The target was an acyl-CoA thioester hydrolase from Bacillota.

Target sequence: MITVVEKVRFYETDMMGIAHHSNHIRWFECGRCEYLAAAGIDLFALLDQGISYPIKSVSCEYISPINYADTIDIETRLVKLSRAQMVFSYRIVHHDDHRLLATGTTQNVFAHKDSGKVARLDEADYKKLQAMYAEDKAAAQAGGGVHGT

Starting minibinder sequence: EELIAERELRDDDDEVEFVFEMDGGFTVTLRWRRDPDDGDRWRFSFRAERNDGEDDDDDLDFRADDEFLPALIDRLSRLFRALLARRR

All structures and effects on binding described here were computed rather than measured, and may be mistaken.

Step 1 changed the binder's Asp52 to Ser and Asp55 to Tyr, with no predicted effect on binding relative to the starting design, the initial reference. Both loop positions only grazed the target, at its Lys56 and Gln85 respectively, before and after. The binder's Arg47 also lost its hydrogen bond to target Ser57. The edits were not kept.

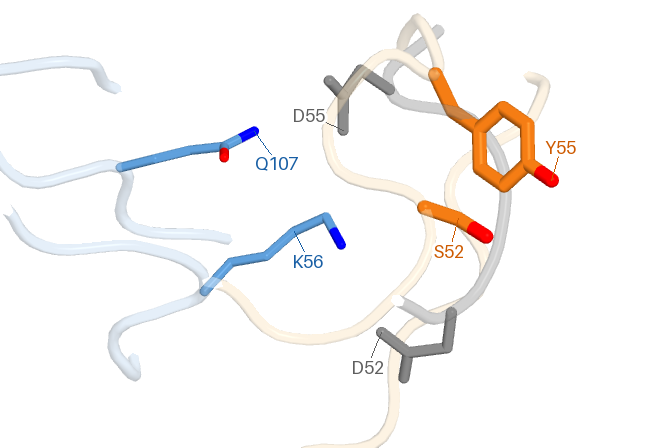
Asp55 to Tyr and Asp52 to Ser, with old side chains in gray, new ones in orange, and target Lys56 and Gln107 in blue. Only one of the repeated predictions is pictured each time, with dashes for its possible hydrogen bonds; the description keeps to bonds found in a majority of the models.

In step 2, Asp58 to Asn and Arg63 to Ala left predicted binding about the same and were dropped. Binder position 58 lost a marginal contact with target Arg120. Arg63 had hydrogen-bonded to the target's Ser115 backbone and lain against Gly116, but near the like-charged Lys117. Alanine removed both the bond and the possible repulsion, which may have offset each other.

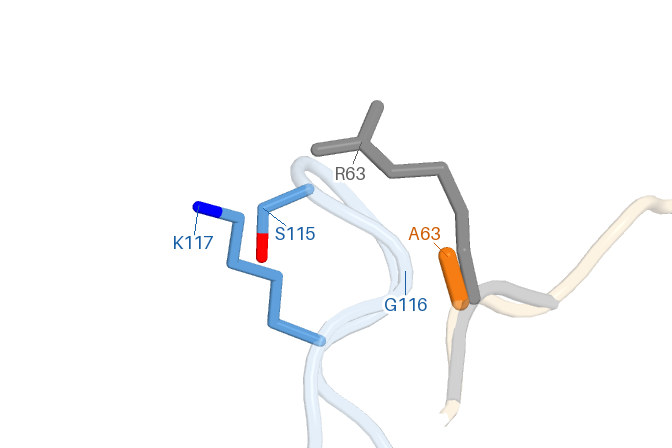
Arg63 to Ala, with target Ser115, Gly116 and Lys117.

Step 3 combined Ala48 to Ile, Asp52 to Asn and Arg63 to Lys. Predicted binding was essentially unchanged, so the reference stood. Binder position 48 kept its backbone hydrogen bond to target Val58, a strand pairing that needs no particular side chain. Asn52 remained peripheral and Lys63 made no lasting contact. Elsewhere, the binder's Ala64 lost its hold on target Pro54 and Gly116, while its Asp74 gained a hydrogen bond to target Ser22.

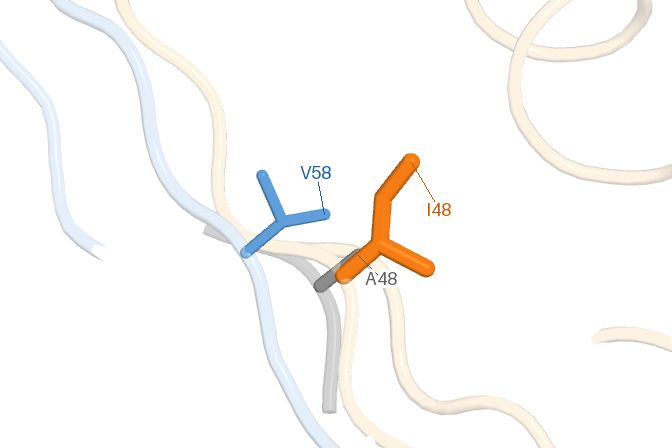
Ala48 to Ile, with target Val58.

Arg47 to His and Asp57 to Pro, in step 4, were predicted neither to boost nor to diminish binding, and were set aside. His47 still rested on target Ser59 but lacked arginine's hydrogen bond to Ser57. The binder's Pro57 traded hydrogen bonds with target Ser82 and Gln85 for nonpolar contact with Val109. A new salt bridge from binder Glu49 to target Lys56 may have compensated.

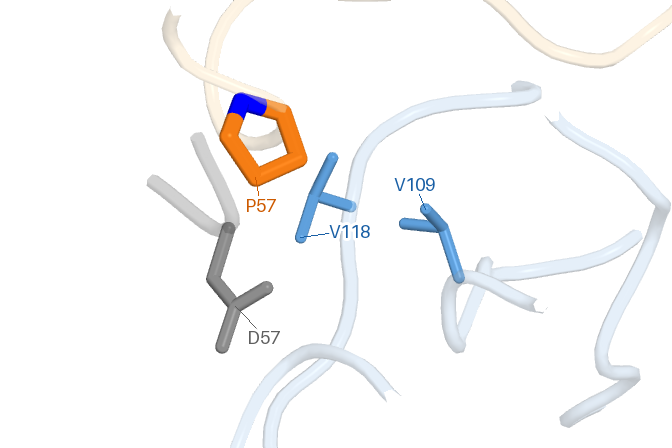
Asp57 to Pro, with the old binder overlaid on the new pose beside target Val109 and Val118.

Step 5 introduced Asp52 to Leu, Phe62 to Pro and Leu69 to Met. Predicted binding held level, and the reference was retained. Leu52 settled against target Lys56, and Met69 touched target Ile25 and Ile55 as leucine had. Binder position 62 left the target's Pro54, Lys56 and Val109 for Lys113, and nearby hydrogen bonds disappeared, suggesting that this loop's exact arrangement mattered little.

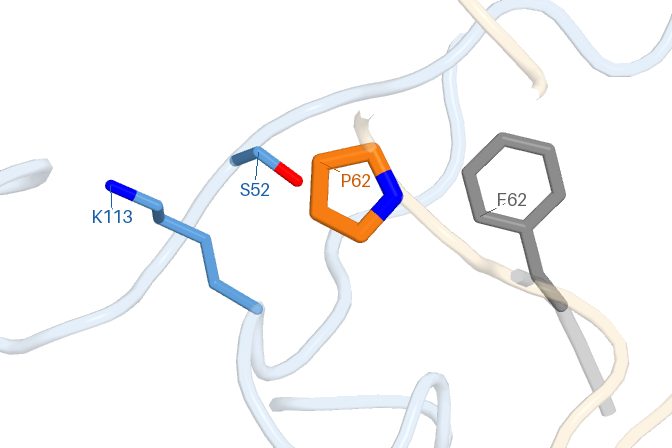
Phe62 to Pro, with the old binder overlaid on the new pose beside target Ser52 and Lys113.

In step 6, Arg43 to Tyr, Phe44 to Leu and Phe68 to His were predicted to boost binding, and all entered the reference. Tyr43 lay on target Ile63 as arginine had, offering a flat ring to that nonpolar side chain. Leu44 kept the backbone pairing and packing with target Tyr62 and also reached His21. His68 gave up contact with target Ile55, which the binder's Phe26 picked up as the pose shifted. Better seating along the target's strand was plausible, but no edit could be credited alone.

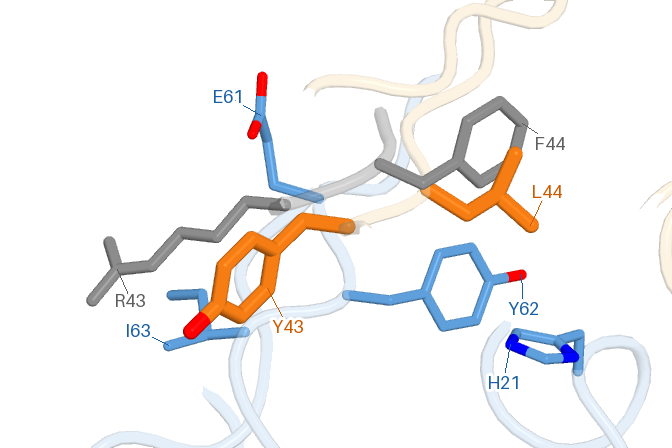
Phe44 to Leu and Arg43 to Tyr, with target His21, Glu61, Tyr62 and Ile63.

Step 7 made the edits Leu44 to Val, Phe46 to Tyr and Asp74 to Ser, which were predicted to diminish binding and were discarded. The shorter Val44 no longer reached target His21. Tyr46 lost contact with target Val58 and brought a hydroxyl to a largely nonpolar patch. Asp74, on the binder's helix, had hydrogen-bonded to the backbone of target His21 and Ser22 and to the Ser22 side chain, whereas serine only brushed the site. Any of these losses could have contributed.

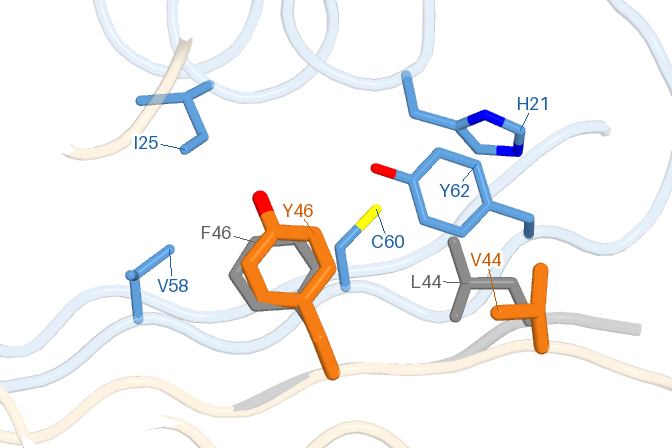
Phe46 to Tyr and Leu44 to Val, with target His21, Ile25, Val58, Cys60 and Tyr62.

Predicted binding hardly moved in step 8, with Phe46 to Met, Asp55 to Glu and Leu60 to Glu, and none was adopted. Met46 kept the backbone bond to target Cys60 and the packing on Ile25 and Val58, though not on Cys60 or Tyr62. A flexible hydrophobic side chain thus seemed adequate here. In the binder's loop, Glu55 made no steady contact, and position 60 moved from target Lys56 to Lys117.

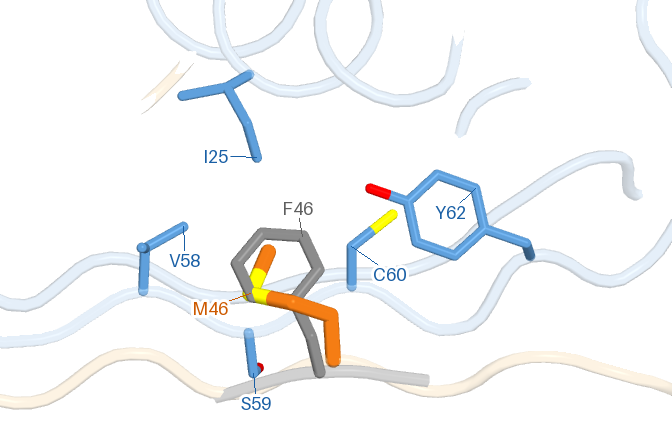
Phe46 to Met, with target Ile25, Val58, Ser59, Cys60 and Tyr62.

Step 9 brought Phe26 to Trp, Leu60 to Arg and Arg63 to Asn. A boost in binding was predicted, and this design became the reference. Trp26 kept the contact with target Ile55, offering a larger ring, while Arg60 left target Lys56 and only skimmed Gly116. Asn63 exchanged backbone bonds at target Asp114 and Ser115 for a hydrogen bond to target Ser52 and contact with Lys113. The binder's helix also gained packing, with Asp66 on target Pro54 and Ile73 on target Ile25, which may have helped.

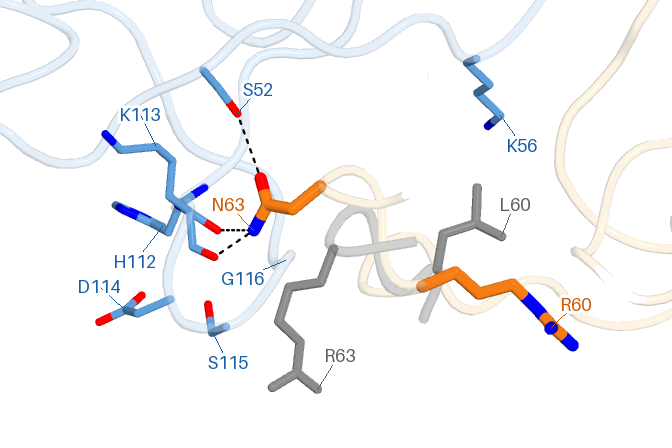
Arg63 to Asn and Leu60 to Arg, with target Ser52, Lys56, His112, Lys113, Asp114, Ser115 and Gly116.

Step 10 paired Arg47 to His with Ser77 to Val, was predicted to boost binding, and was carried forward. His47 again kept contact with target Ser59 without the hydrogen bond to Ser57. On the binder's helix, Val77 replaced a hydrogen bond to target His21 with packing against it, suiting the face of a histidine ring. Since His47 had brought no gain in step 4, valine was the likelier contributor, although the accompanying edits and reference differed.

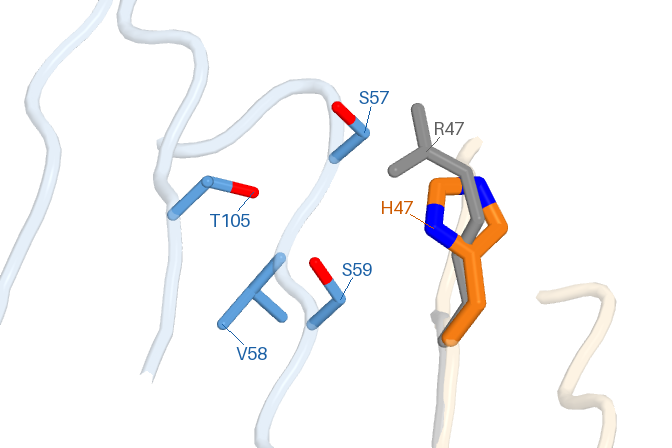
Arg47 to His, with target Ser57, Val58, Ser59 and Thr105.

Phe62 to Gly and Pro70 to Ala followed in step 11, making no appreciable difference to predicted binding, and were not retained. Gly62 lost the contact with target Pro54, and Ala70 stayed on target Ser22 while trading Arg26 for Ile25. The binder's Asp66 left target Pro54 and the Ile55 backbone for a salt bridge with Arg32, near the like-charged Glu29. That alternative pairing may have covered the loss.

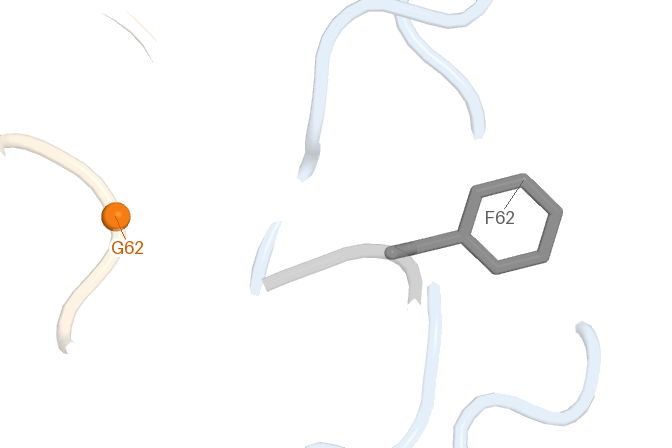
Phe62 to Gly, with the old binder overlaid on the new pose and no target residue close enough to draw.

Step 12, Ser45 to Ala and Arg81 to Glu, was neutral for predicted binding and left the reference in place. Ala45 lay against target Glu61 just as serine had, so the hydroxyl appeared dispensable. Binder position 81 scarcely reached target His21 with either charge.

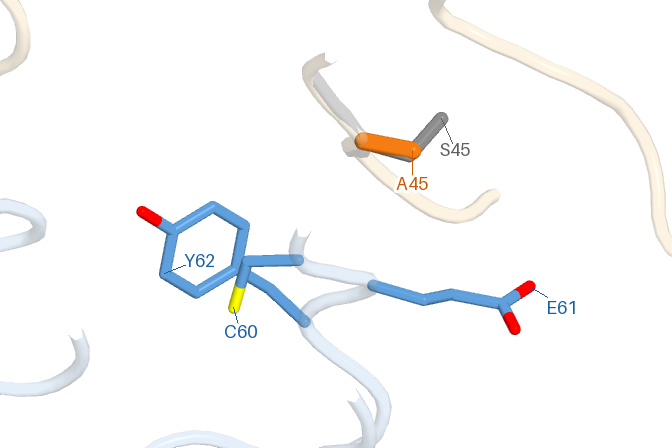
Ser45 to Ala, with target Cys60, Glu61 and Tyr62.

In step 13, Ser45 to Lys, Asp66 to Tyr and Asp74 to Asn were predicted to diminish binding sharply and were rejected. No reliable pose emerged, so the new contacts could not be read. In the reference, Ser45 touched target Glu61, Asp66 bonded to the target's Ile55 backbone, and Asp74 bonded at its His21 and Ser22. Carboxylates are good partners for backbone NH groups, and removing both may have unmoored the helix, though Lys45 could not be excluded.

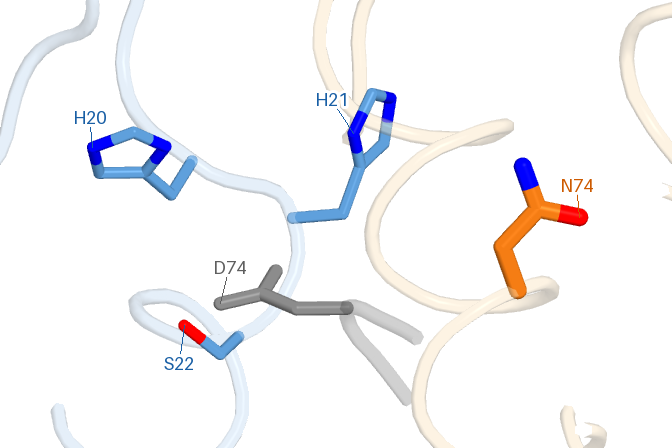
Asp74 to Asn, with the variant overlaid on the earlier design's pose beside target His20, His21 and Ser22.

Step 14 changed Trp26 to Tyr, Ala48 to Tyr and Asp66 to Val. Binding was predicted to diminish, and the reference stayed. Tyr48 added packing on target Ile55, Ser57 and Val58, but Tyr26 lost Ile55, and the binder's Phe46 came away from target Ile25, Val58 and Cys60. As isoleucine had been tolerated at 48, the bulkier ring may have crowded its neighbors. Val66 also forfeited the contacts with target Pro54 and Ile55.

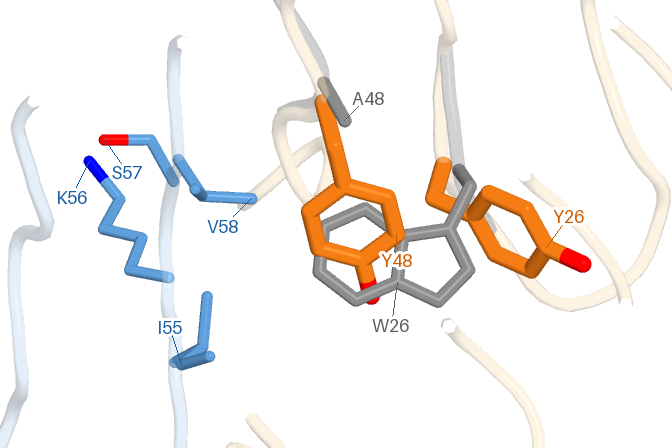
Ala48 to Tyr and Trp26 to Tyr, with target Ile55, Lys56, Ser57 and Val58.

The conservative edits of step 15, Leu69 to Met and Ile73 to Leu, were predicted to diminish binding and were not kept. Met69 remained marginal near target Ile25 and Val58, no longer grazing Ile55, while Leu73 kept target Ile25 and added His21. These contacts did not explain the decline. Met69 had been tolerated in step 5, which pointed tentatively to position 73.

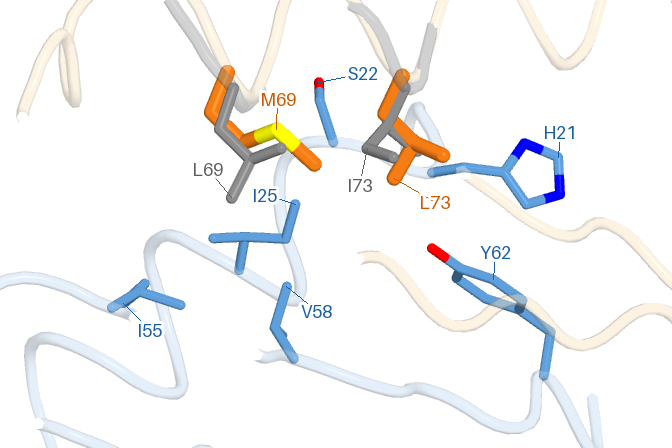
Ile73 to Leu and Leu69 to Met, with target His21, Ser22, Ile25, Ile55, Val58 and Tyr62.

Step 16 combined Leu44 to Phe, Leu69 to Gln and Arg81 to Pro. The predicted binding diminished greatly, and the edits were discarded. Phe44 preserved leucine's contacts with target His21 and Tyr62. Previously marginal, binder position 69 now touched target Pro54 and Ile55 and bonded to the Ile55 backbone, while the binder's Asp66 lost that bond and its Asp74 lost the target's Ser22 backbone. Pro81 made no steady contact but, lacking a backbone NH, could have disturbed the helix.

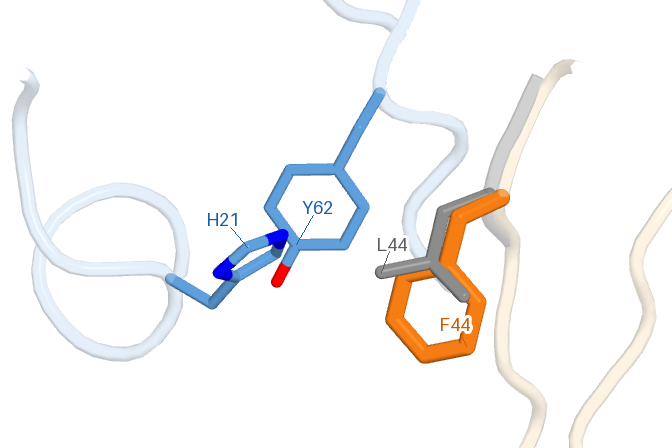
Leu44 to Phe, with target His21 and Tyr62.

With Asp66 to Leu and Pro70 to Ser, step 17 was predicted to diminish binding steeply and was rejected. Leu66 abandoned target Pro54 and the Ile55 backbone for Ile25, Ser70 kept target Ser22 but lost Arg26, and the pose shifted. Alanine had been tolerated at 70, whereas every design replacing Asp66 had fared worse, suggesting that this position needed a polar partner for the target.

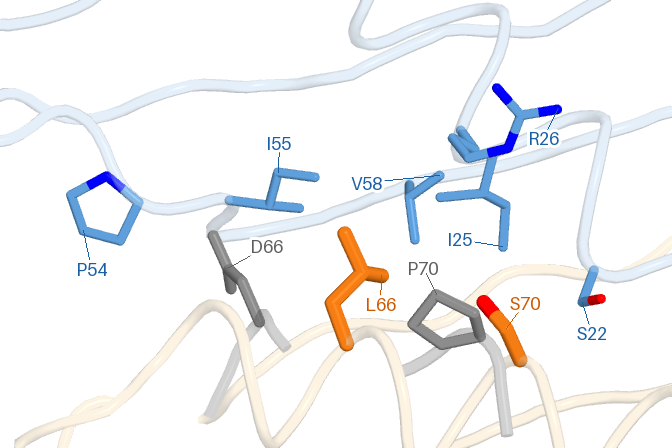
Asp66 to Leu and Pro70 to Ser, with target Ser22, Ile25, Arg26, Pro54, Ile55 and Val58.

Step 18 introduced Arg50 to Phe, Asp52 to Pro and Leu69 to Val. Binding was predicted to diminish markedly, so the reference stood. Phe50 maintained backbone bonding with target Lys56, and Val69 stayed marginal. Pro52 lost the salt bridge that Asp52 had by then formed with that lysine, although the binder's Glu49 and Asn51 engaged it instead. The contacts did not account for so large a decline; strain in the binder's own fold was one possibility.

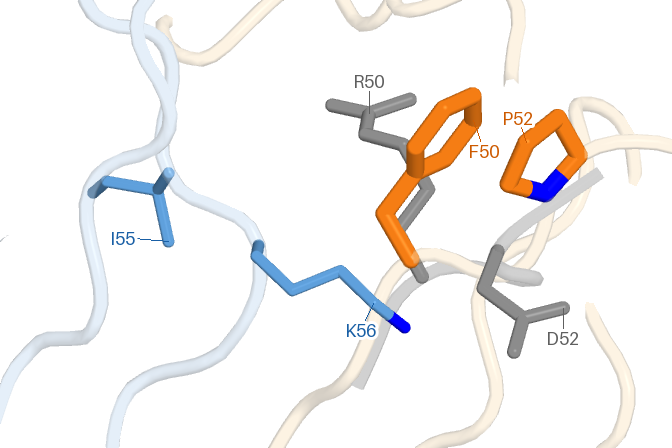
Arg50 to Phe and Asp52 to Pro, with target Ile55 and Lys56.

The best design was that of step 10, carrying the edits of steps 6, 9 and 10. It had a confidently modelled interface and was predicted to bind far better than the start.

Final sequence: EELIAERELRDDDDEVEFVFEMDGGWTVTLRWRRDPDDGDRWYLSFHAERNDGEDDDDDRDFNADDEHLPALIDRLVRLFRALLARRR

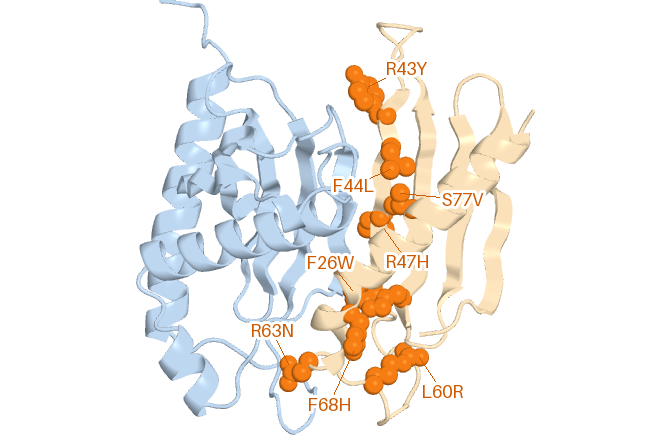
The final complex, with the target in pale blue, the binder in pale orange and side chains differing from the start as orange spheres.

Overall, the predictions favored a binder strand pairing through the backbone of positions 44, 46, 48 and 50 with target Tyr62, Cys60, Val58 and Lys56. Its preferred side chains were leucine at 44, against target His21 and Tyr62, and phenylalanine or methionine at 46, against target Ile25 and Val58. The best design also placed Tyr43 on target Ile63 and Trp26 on target Ile55, with salt bridges from Arg33 to target Glu61 and Asp52 to target Lys56.

On the binder's helix, the predictions favored aspartates at 66 and 74, bonding to the target backbone at Ile55 and at His21 and Ser22, with the branched hydrophobic Ile73 and Val77 covering target Ile25 and His21. Most loop positions tested between 55 and 63 were permissive. The predictions argued against replacing either helix aspartate, and against tyrosine at 46 or 48, leucine at 73, glutamine or valine at 69, and proline at 52 or 81. Because edits always came in groups, these preferences remained inferences.